Engineer: The target is a TfoX/Sxy family protein from Alphaproteobacteria: MASPLSEDLAERIRAVLAGTGSLREVRMFGGLCFMLNGNMVAGTSKRGFLVRVGKDQHARALMRPDARSMEMSGRPMQGYVLVDPPPRDEQTLRDWLDLAVAFVKTLPPKPARSMQRRTL

The starting antibody Fv, numbered sequentially along each chain, is: VH: QVQLVQSGAEVKKPGSSVKVSCKASGGSSNIYIVSWVRQAPGQGLEWMGRIIPRKGITNYAQKFQGRVTITADESTSTAYMELSSLRSEDTAVYYCASGTGIKPLSPLYLAIWGQGTMVTVSS VL: DIQMTQSPSSLSASVGDRVTITCRASQGVDTWLAWYQQKPGKAPKLLIYDASKLQTGVPSRFSGSGSGTDFTFTISSLQPEDIATYYCQQEDVDSGTFGGGTKVEIK

Analyst: Every structure and binding outcome here comes from prediction, and none is measured.

Engineer: What happens with heavy-chain G101Q + light-chain T31K?

Analyst: The modelled interface improves, making this mutant the current lead. The contacts don't explain why. In CDR-H3, position 101 trades a backbone hydrogen bond to target R64 for a light touch on R64, P65 and D66. Light-chain position 31 makes no steady contact before or after.

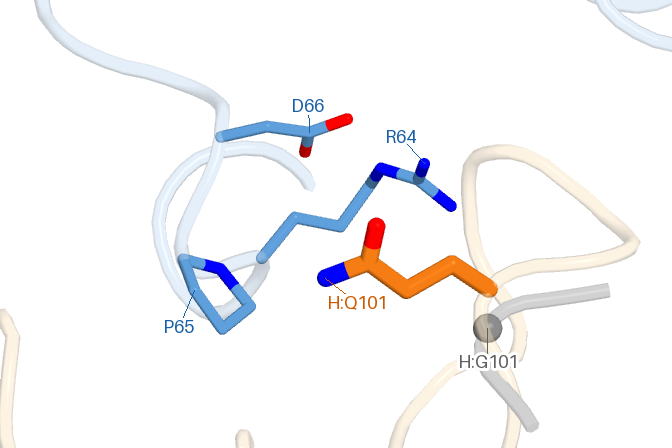
Heavy-chain G101Q beside target R64, P65 and D66, with the old side chain gray, the new one orange and the target's residues blue. In every panel, a dashed line is a polar contact in that particular model; the discussion ignores those that don't recur across predictions.

Engineer: And heavy-chain Y32V + K103S?

Analyst: The modelled interface deteriorates. Valine in CDR-H1 rests on target P65 as tyrosine does, but serine at 103 gives up lysine's salt bridge to target D95 and its backbone hydrogen bond to R64. Serine is short and uncharged, so it is the likelier cause.

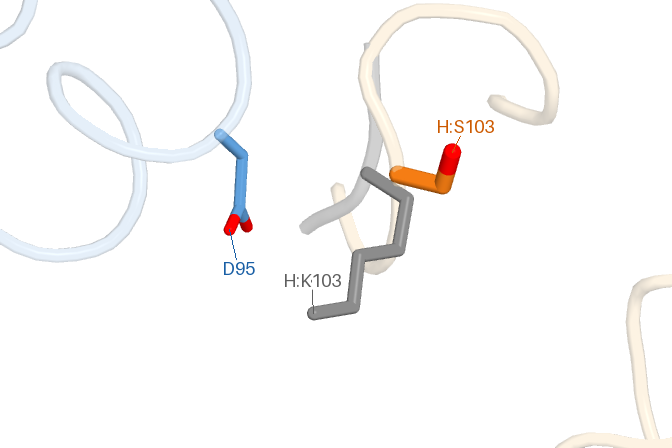
Heavy-chain K103S with target D95.

Engineer: How does heavy-chain K55E + light-chain V93I fare?

Analyst: The modelled interface deteriorates sharply, and no reliable pose emerges. In the current lead, K55 of CDR-H2 lies against target P65 and hydrogen-bonds to the A67 backbone, while light-chain V93 touches target A59 and M63. Glutamate cannot donate to a backbone carbonyl as lysine can, though the bulkier isoleucine may also matter.

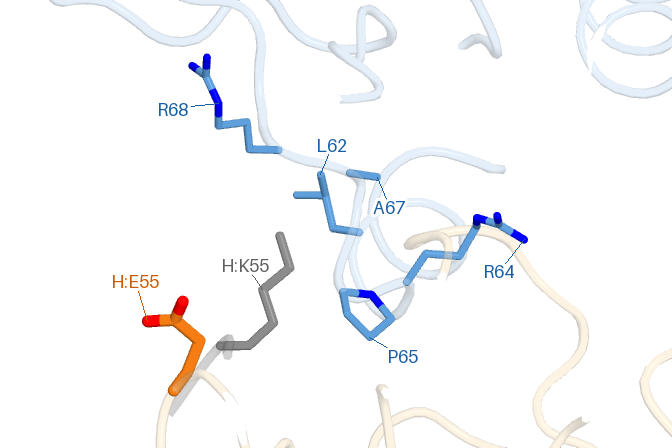
Heavy-chain K55E, laid onto the earlier design's pose, with target L62, R64, P65, A67 and R68.

Engineer: What about heavy-chain Y32L + I102K?

Analyst: The modelled interface is essentially unchanged, so the current lead stays. Leucine keeps the contact with target P65, which suggests a ring is optional at 32. Position 102 is peripheral: isoleucine grazes target T92 and D95, and lysine only T92.

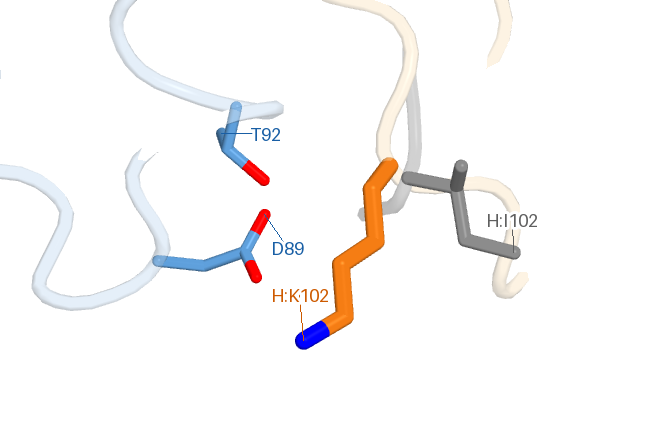
Heavy-chain I102K near target D89 and T92.

Engineer: Suppose the substitutions are heavy-chain Y32L + Q101P + P104V.

Analyst: Then the modelled interface deteriorates, with no obvious explanation in the contacts. L32 still meets target P65, P101 gains a backbone hydrogen bond to target R64, and V104 sits against target D95 and W96 just as proline does. Moving prolines may alter the shape of CDR-H3.

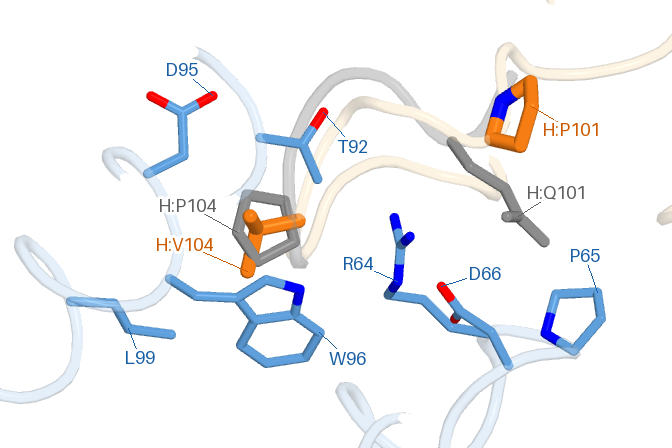
Heavy-chain P104V and Q101P with target R64, P65, D66, T92, D95, W96 and L99.

Engineer: What comes of heavy-chain S28T + Q101P + P107I?

Analyst: The modelled interface improves, and this becomes the current lead. Proline at 107 touches only target R64, whereas isoleucine spans R60, M63 and R64, plausibly because a larger hydrophobic side chain suits methionine and the arginines' carbon stems. P101 settles against R64, and position 28 stays out of steady contact.

Nearby, heavy-chain K55 shifts from target P65 to M63, and both it and heavy-chain P104 gain hydrogen bonds to R64. Heavy-chain K103 loses its bond to R64, as does heavy-chain Y109 to R60. No single substitution can take the credit.

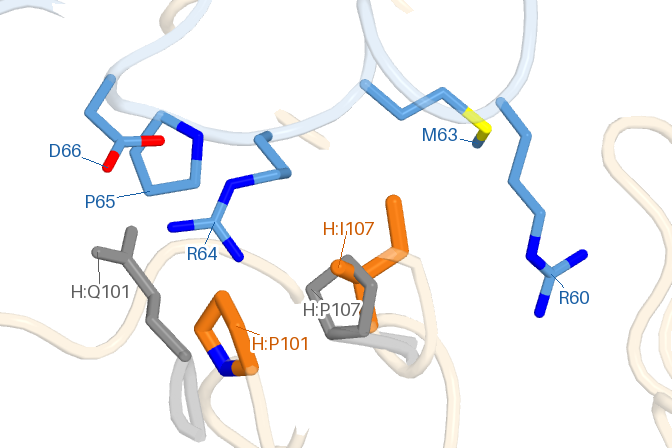
Heavy-chain P107I and Q101P with target R60, M63, R64, P65 and D66.

Engineer: How about heavy-chain K103R + I107P + light-chain E91N?

Analyst: Here the modelled interface deteriorates. Proline at 107 retreats to target R64 alone, and R103 makes a backbone hydrogen bond to R64 but no salt bridge to D95. Heavy-chain K55 slips from target M63 back to P65. Light-chain N91 keeps the backbone bond to target R60, so the heavy-chain losses look more relevant.

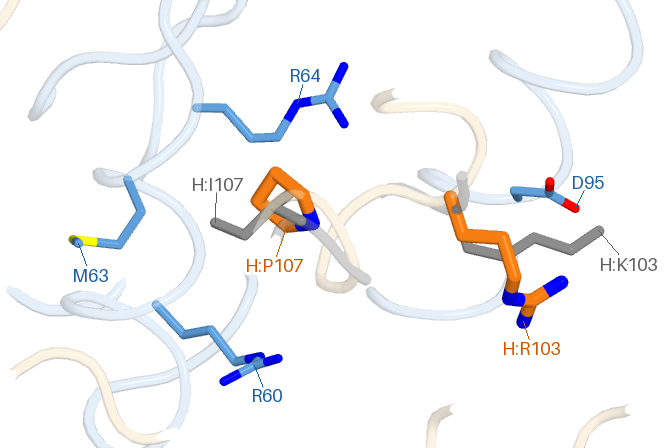
Heavy-chain I107P and K103R with target R60, M63, R64 and D95.

Engineer: What does heavy-chain I52L + L108F do?

Analyst: It leaves the modelled interface about level, and is not kept. Both positions stay against target M63, and phenylalanine also reaches R60. The surface around this methionine seems to accept hydrophobic side chains of different shapes.

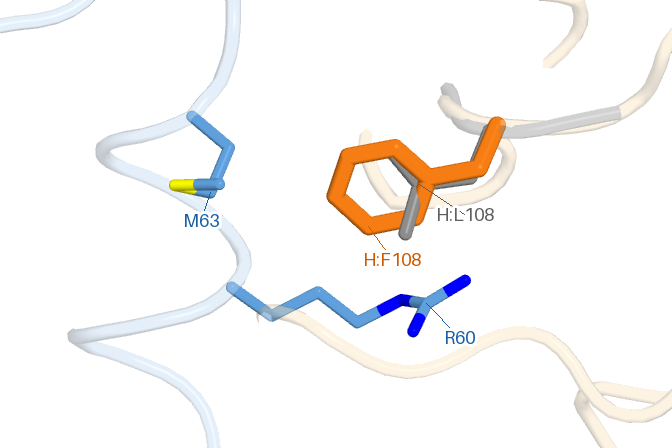
Heavy-chain L108F with target R60 and M63.

Engineer: And heavy-chain P104V + I107P?

Analyst: The modelled interface deteriorates severely. Valine still touches target D95 and W96 but lacks proline's backbone hydrogen bond to R64, and position 107 lets go of R60 and M63. Heavy-chain K55 also loses M63 and its bond to R64. A new hydrogen bond from heavy-chain R54 to the target D84 backbone apparently cannot offset the looser hold on this central patch.

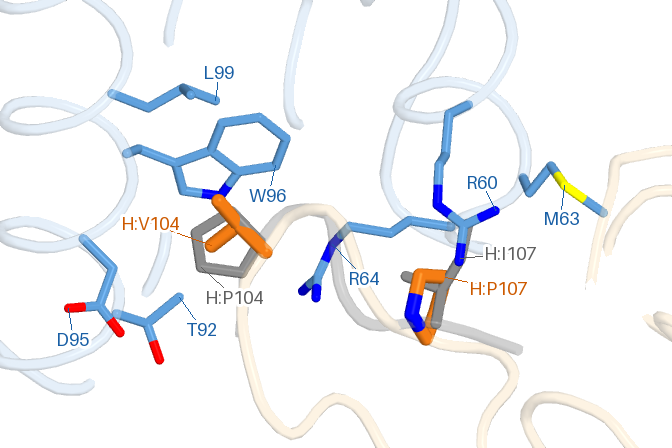
Heavy-chain P104V and I107P with target R60, M63, R64, T92, D95, W96 and L99.

Engineer: What is the result of heavy-chain K103R + light-chain D92E?

Analyst: There is no real change in the modelled interface, and the current lead stands. This time arginine preserves the salt bridge to target D95 and adds a backbone bond to R64, suggesting either positive residue can serve. Light-chain position 92 only brushes target R60 in both forms.

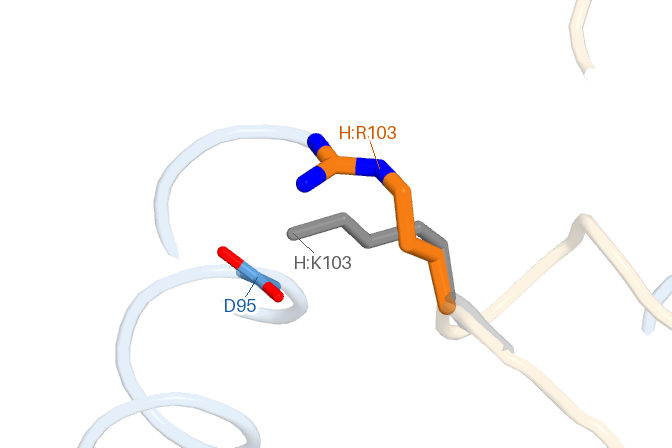
Heavy-chain K103R with target D95.

Engineer: Where does heavy-chain K55H + P104D + Y109S take it?

Analyst: The modelled interface deteriorates greatly. Histidine keeps lysine's hydrogen bonds to the target L62 and R64 backbone but misses A67. Aspartate at 104 no longer lies against target D95 and W96, and the heavy-chain K103 salt bridge disappears, perhaps because D104 repels D95. Serine at 109 loses only a faint contact with target R60.

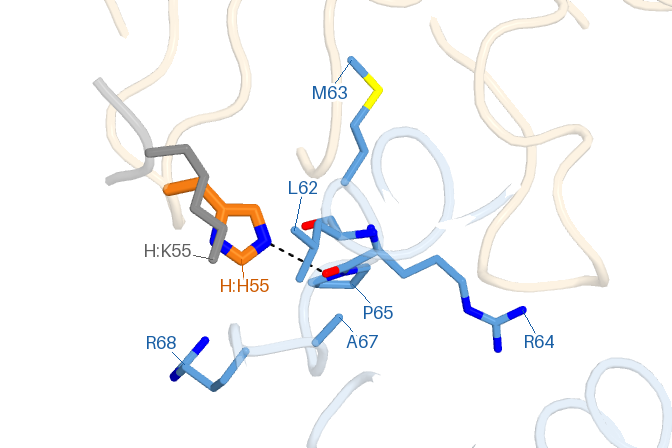
Heavy-chain K55H with target L62, M63, R64, P65, A67 and R68.

Engineer: What about heavy-chain P101L + I107L + L108A?

Analyst: With these, the modelled interface deteriorates. L101 only skims target R64 and P65, L107 keeps M63 and R64 but loses R60, and the small A108 hardly reaches M63. Thinner packing across all three positions is a plausible cause.

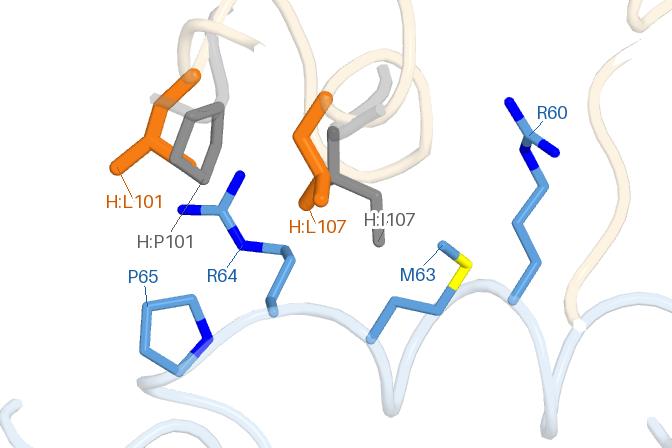
Heavy-chain I107L and P101L with target R60, M63, R64 and P65.

Engineer: And heavy-chain P104L + L105W + light-chain V93P?

Analyst: The modelled interface deteriorates steeply. L104 gains packing with target R64 and L99, but tryptophan at 105 loses leucine's contact with target Q57 and its backbone bond to R60. Light-chain P93 exchanges target R60 for A59. The heavy-chain K103 salt bridge goes too, although light-chain D50 forms one with target R60. The added bulk may displace CDR-H3 from the target's helices.

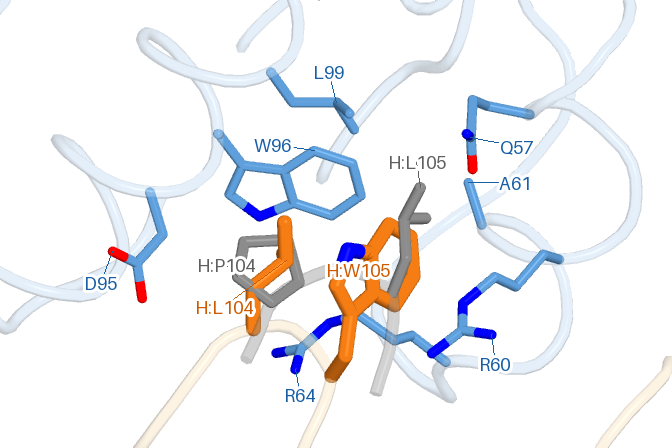
Heavy-chain L105W and P104L with target Q57, R60, A61, R64, D95, W96 and L99.

Engineer: How does heavy-chain K55F + P104Y + light-chain W32E turn out?

Analyst: The modelled interface deteriorates drastically, leaving no trustworthy pose. Phenylalanine cannot supply lysine's hydrogen bonds to the target backbone, tyrosine may crowd target D95 and W96, and glutamate removes the ring that lies against target R60. Any of these could be responsible.

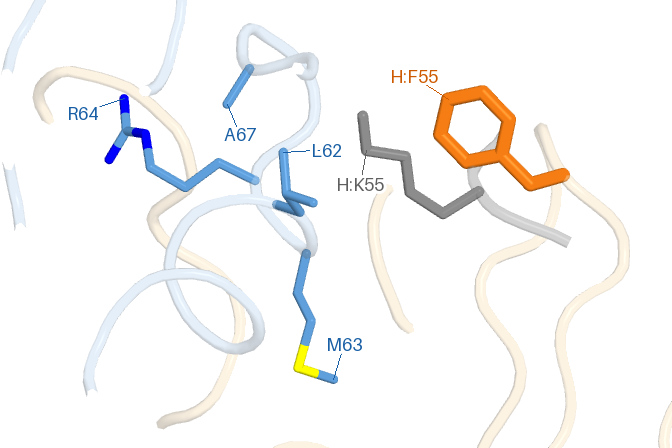
Heavy-chain K55F, laid onto the earlier design's pose, with target L62, M63, R64 and A67.

Engineer: What happens with heavy-chain P104I + L105K + L108N?

Analyst: The modelled interface deteriorates by a wide margin. I104 keeps proline's contacts and adds a backbone bond to target D95. K105 leaves target Q57, R60 and A61 for salt bridges with D95 and D98, while heavy-chain K103 loses its own. N108 scarcely meets target M63. The new charge pairs seem a poor exchange for the leucines' packing.

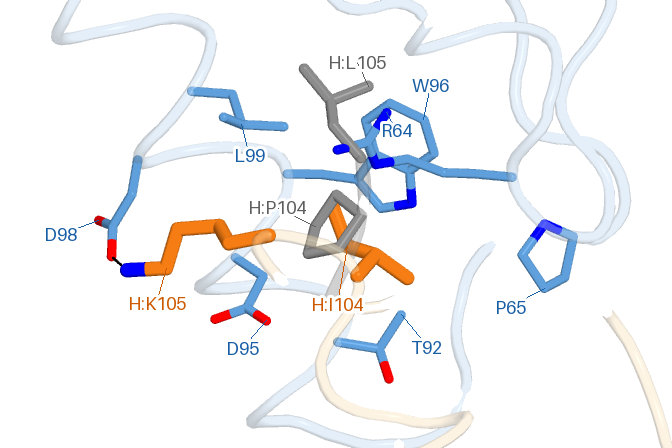
Heavy-chain P104I and L105K with target R64, P65, T92, D95, W96, D98 and L99.

Engineer: Which design is best overall?

Analyst: The one carrying heavy-chain S28T + G101P + P107I and light-chain T31K relative to the start. Its modelled interface is confidently predicted and greatly improved: VH: QVQLVQSGAEVKKPGSSVKVSCKASGGTSNIYIVSWVRQAPGQGLEWMGRIIPRKGITNYAQKFQGRVTITADESTSTAYMELSSLRSEDTAVYYCASGTPIKPLSILYLAIWGQGTMVTVSS VL: DIQMTQSPSSLSASVGDRVTITCRASQGVDKWLAWYQQKPGKAPKLLIYDASKLQTGVPSRFSGSGSGTDFTFTISSLQPEDIATYYCQQEDVDSGTFGGGTKVEIK

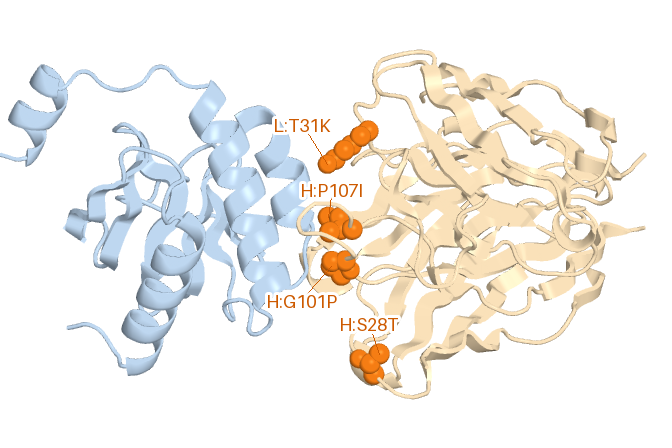
The whole final complex, with the target pale blue, the binder pale orange and side chains that differ from the start as orange spheres.

Engineer: So what does this target want from a binder?

Analyst: The predictions favor hydrophobic cover over target R60, M63 and R64, supplied by heavy-chain P101, I107 and L108, with I52 and I57 also on M63. Light-chain W32 and V93 pack against target R60, and light-chain E91 adds a backbone bond to it. Heavy-chain P104 fits against target D95 and W96, and L105 against Q57, R60, A61 and L99.

Two polar anchors are also favored: lysine at heavy-chain 55, bonding to the backbone of target L62, R64 and A67, and lysine or arginine at heavy-chain 103, pairing with target D95. Heavy-chain 32, 52 and 108 appear to tolerate some hydrophobic swaps.

The predictions argue against replacing heavy-chain K55, P104, L105 or I107, or putting small or polar residues at 108. Every such mutant fares worse, though each carries several substitutions, so the individual blame remains an inference.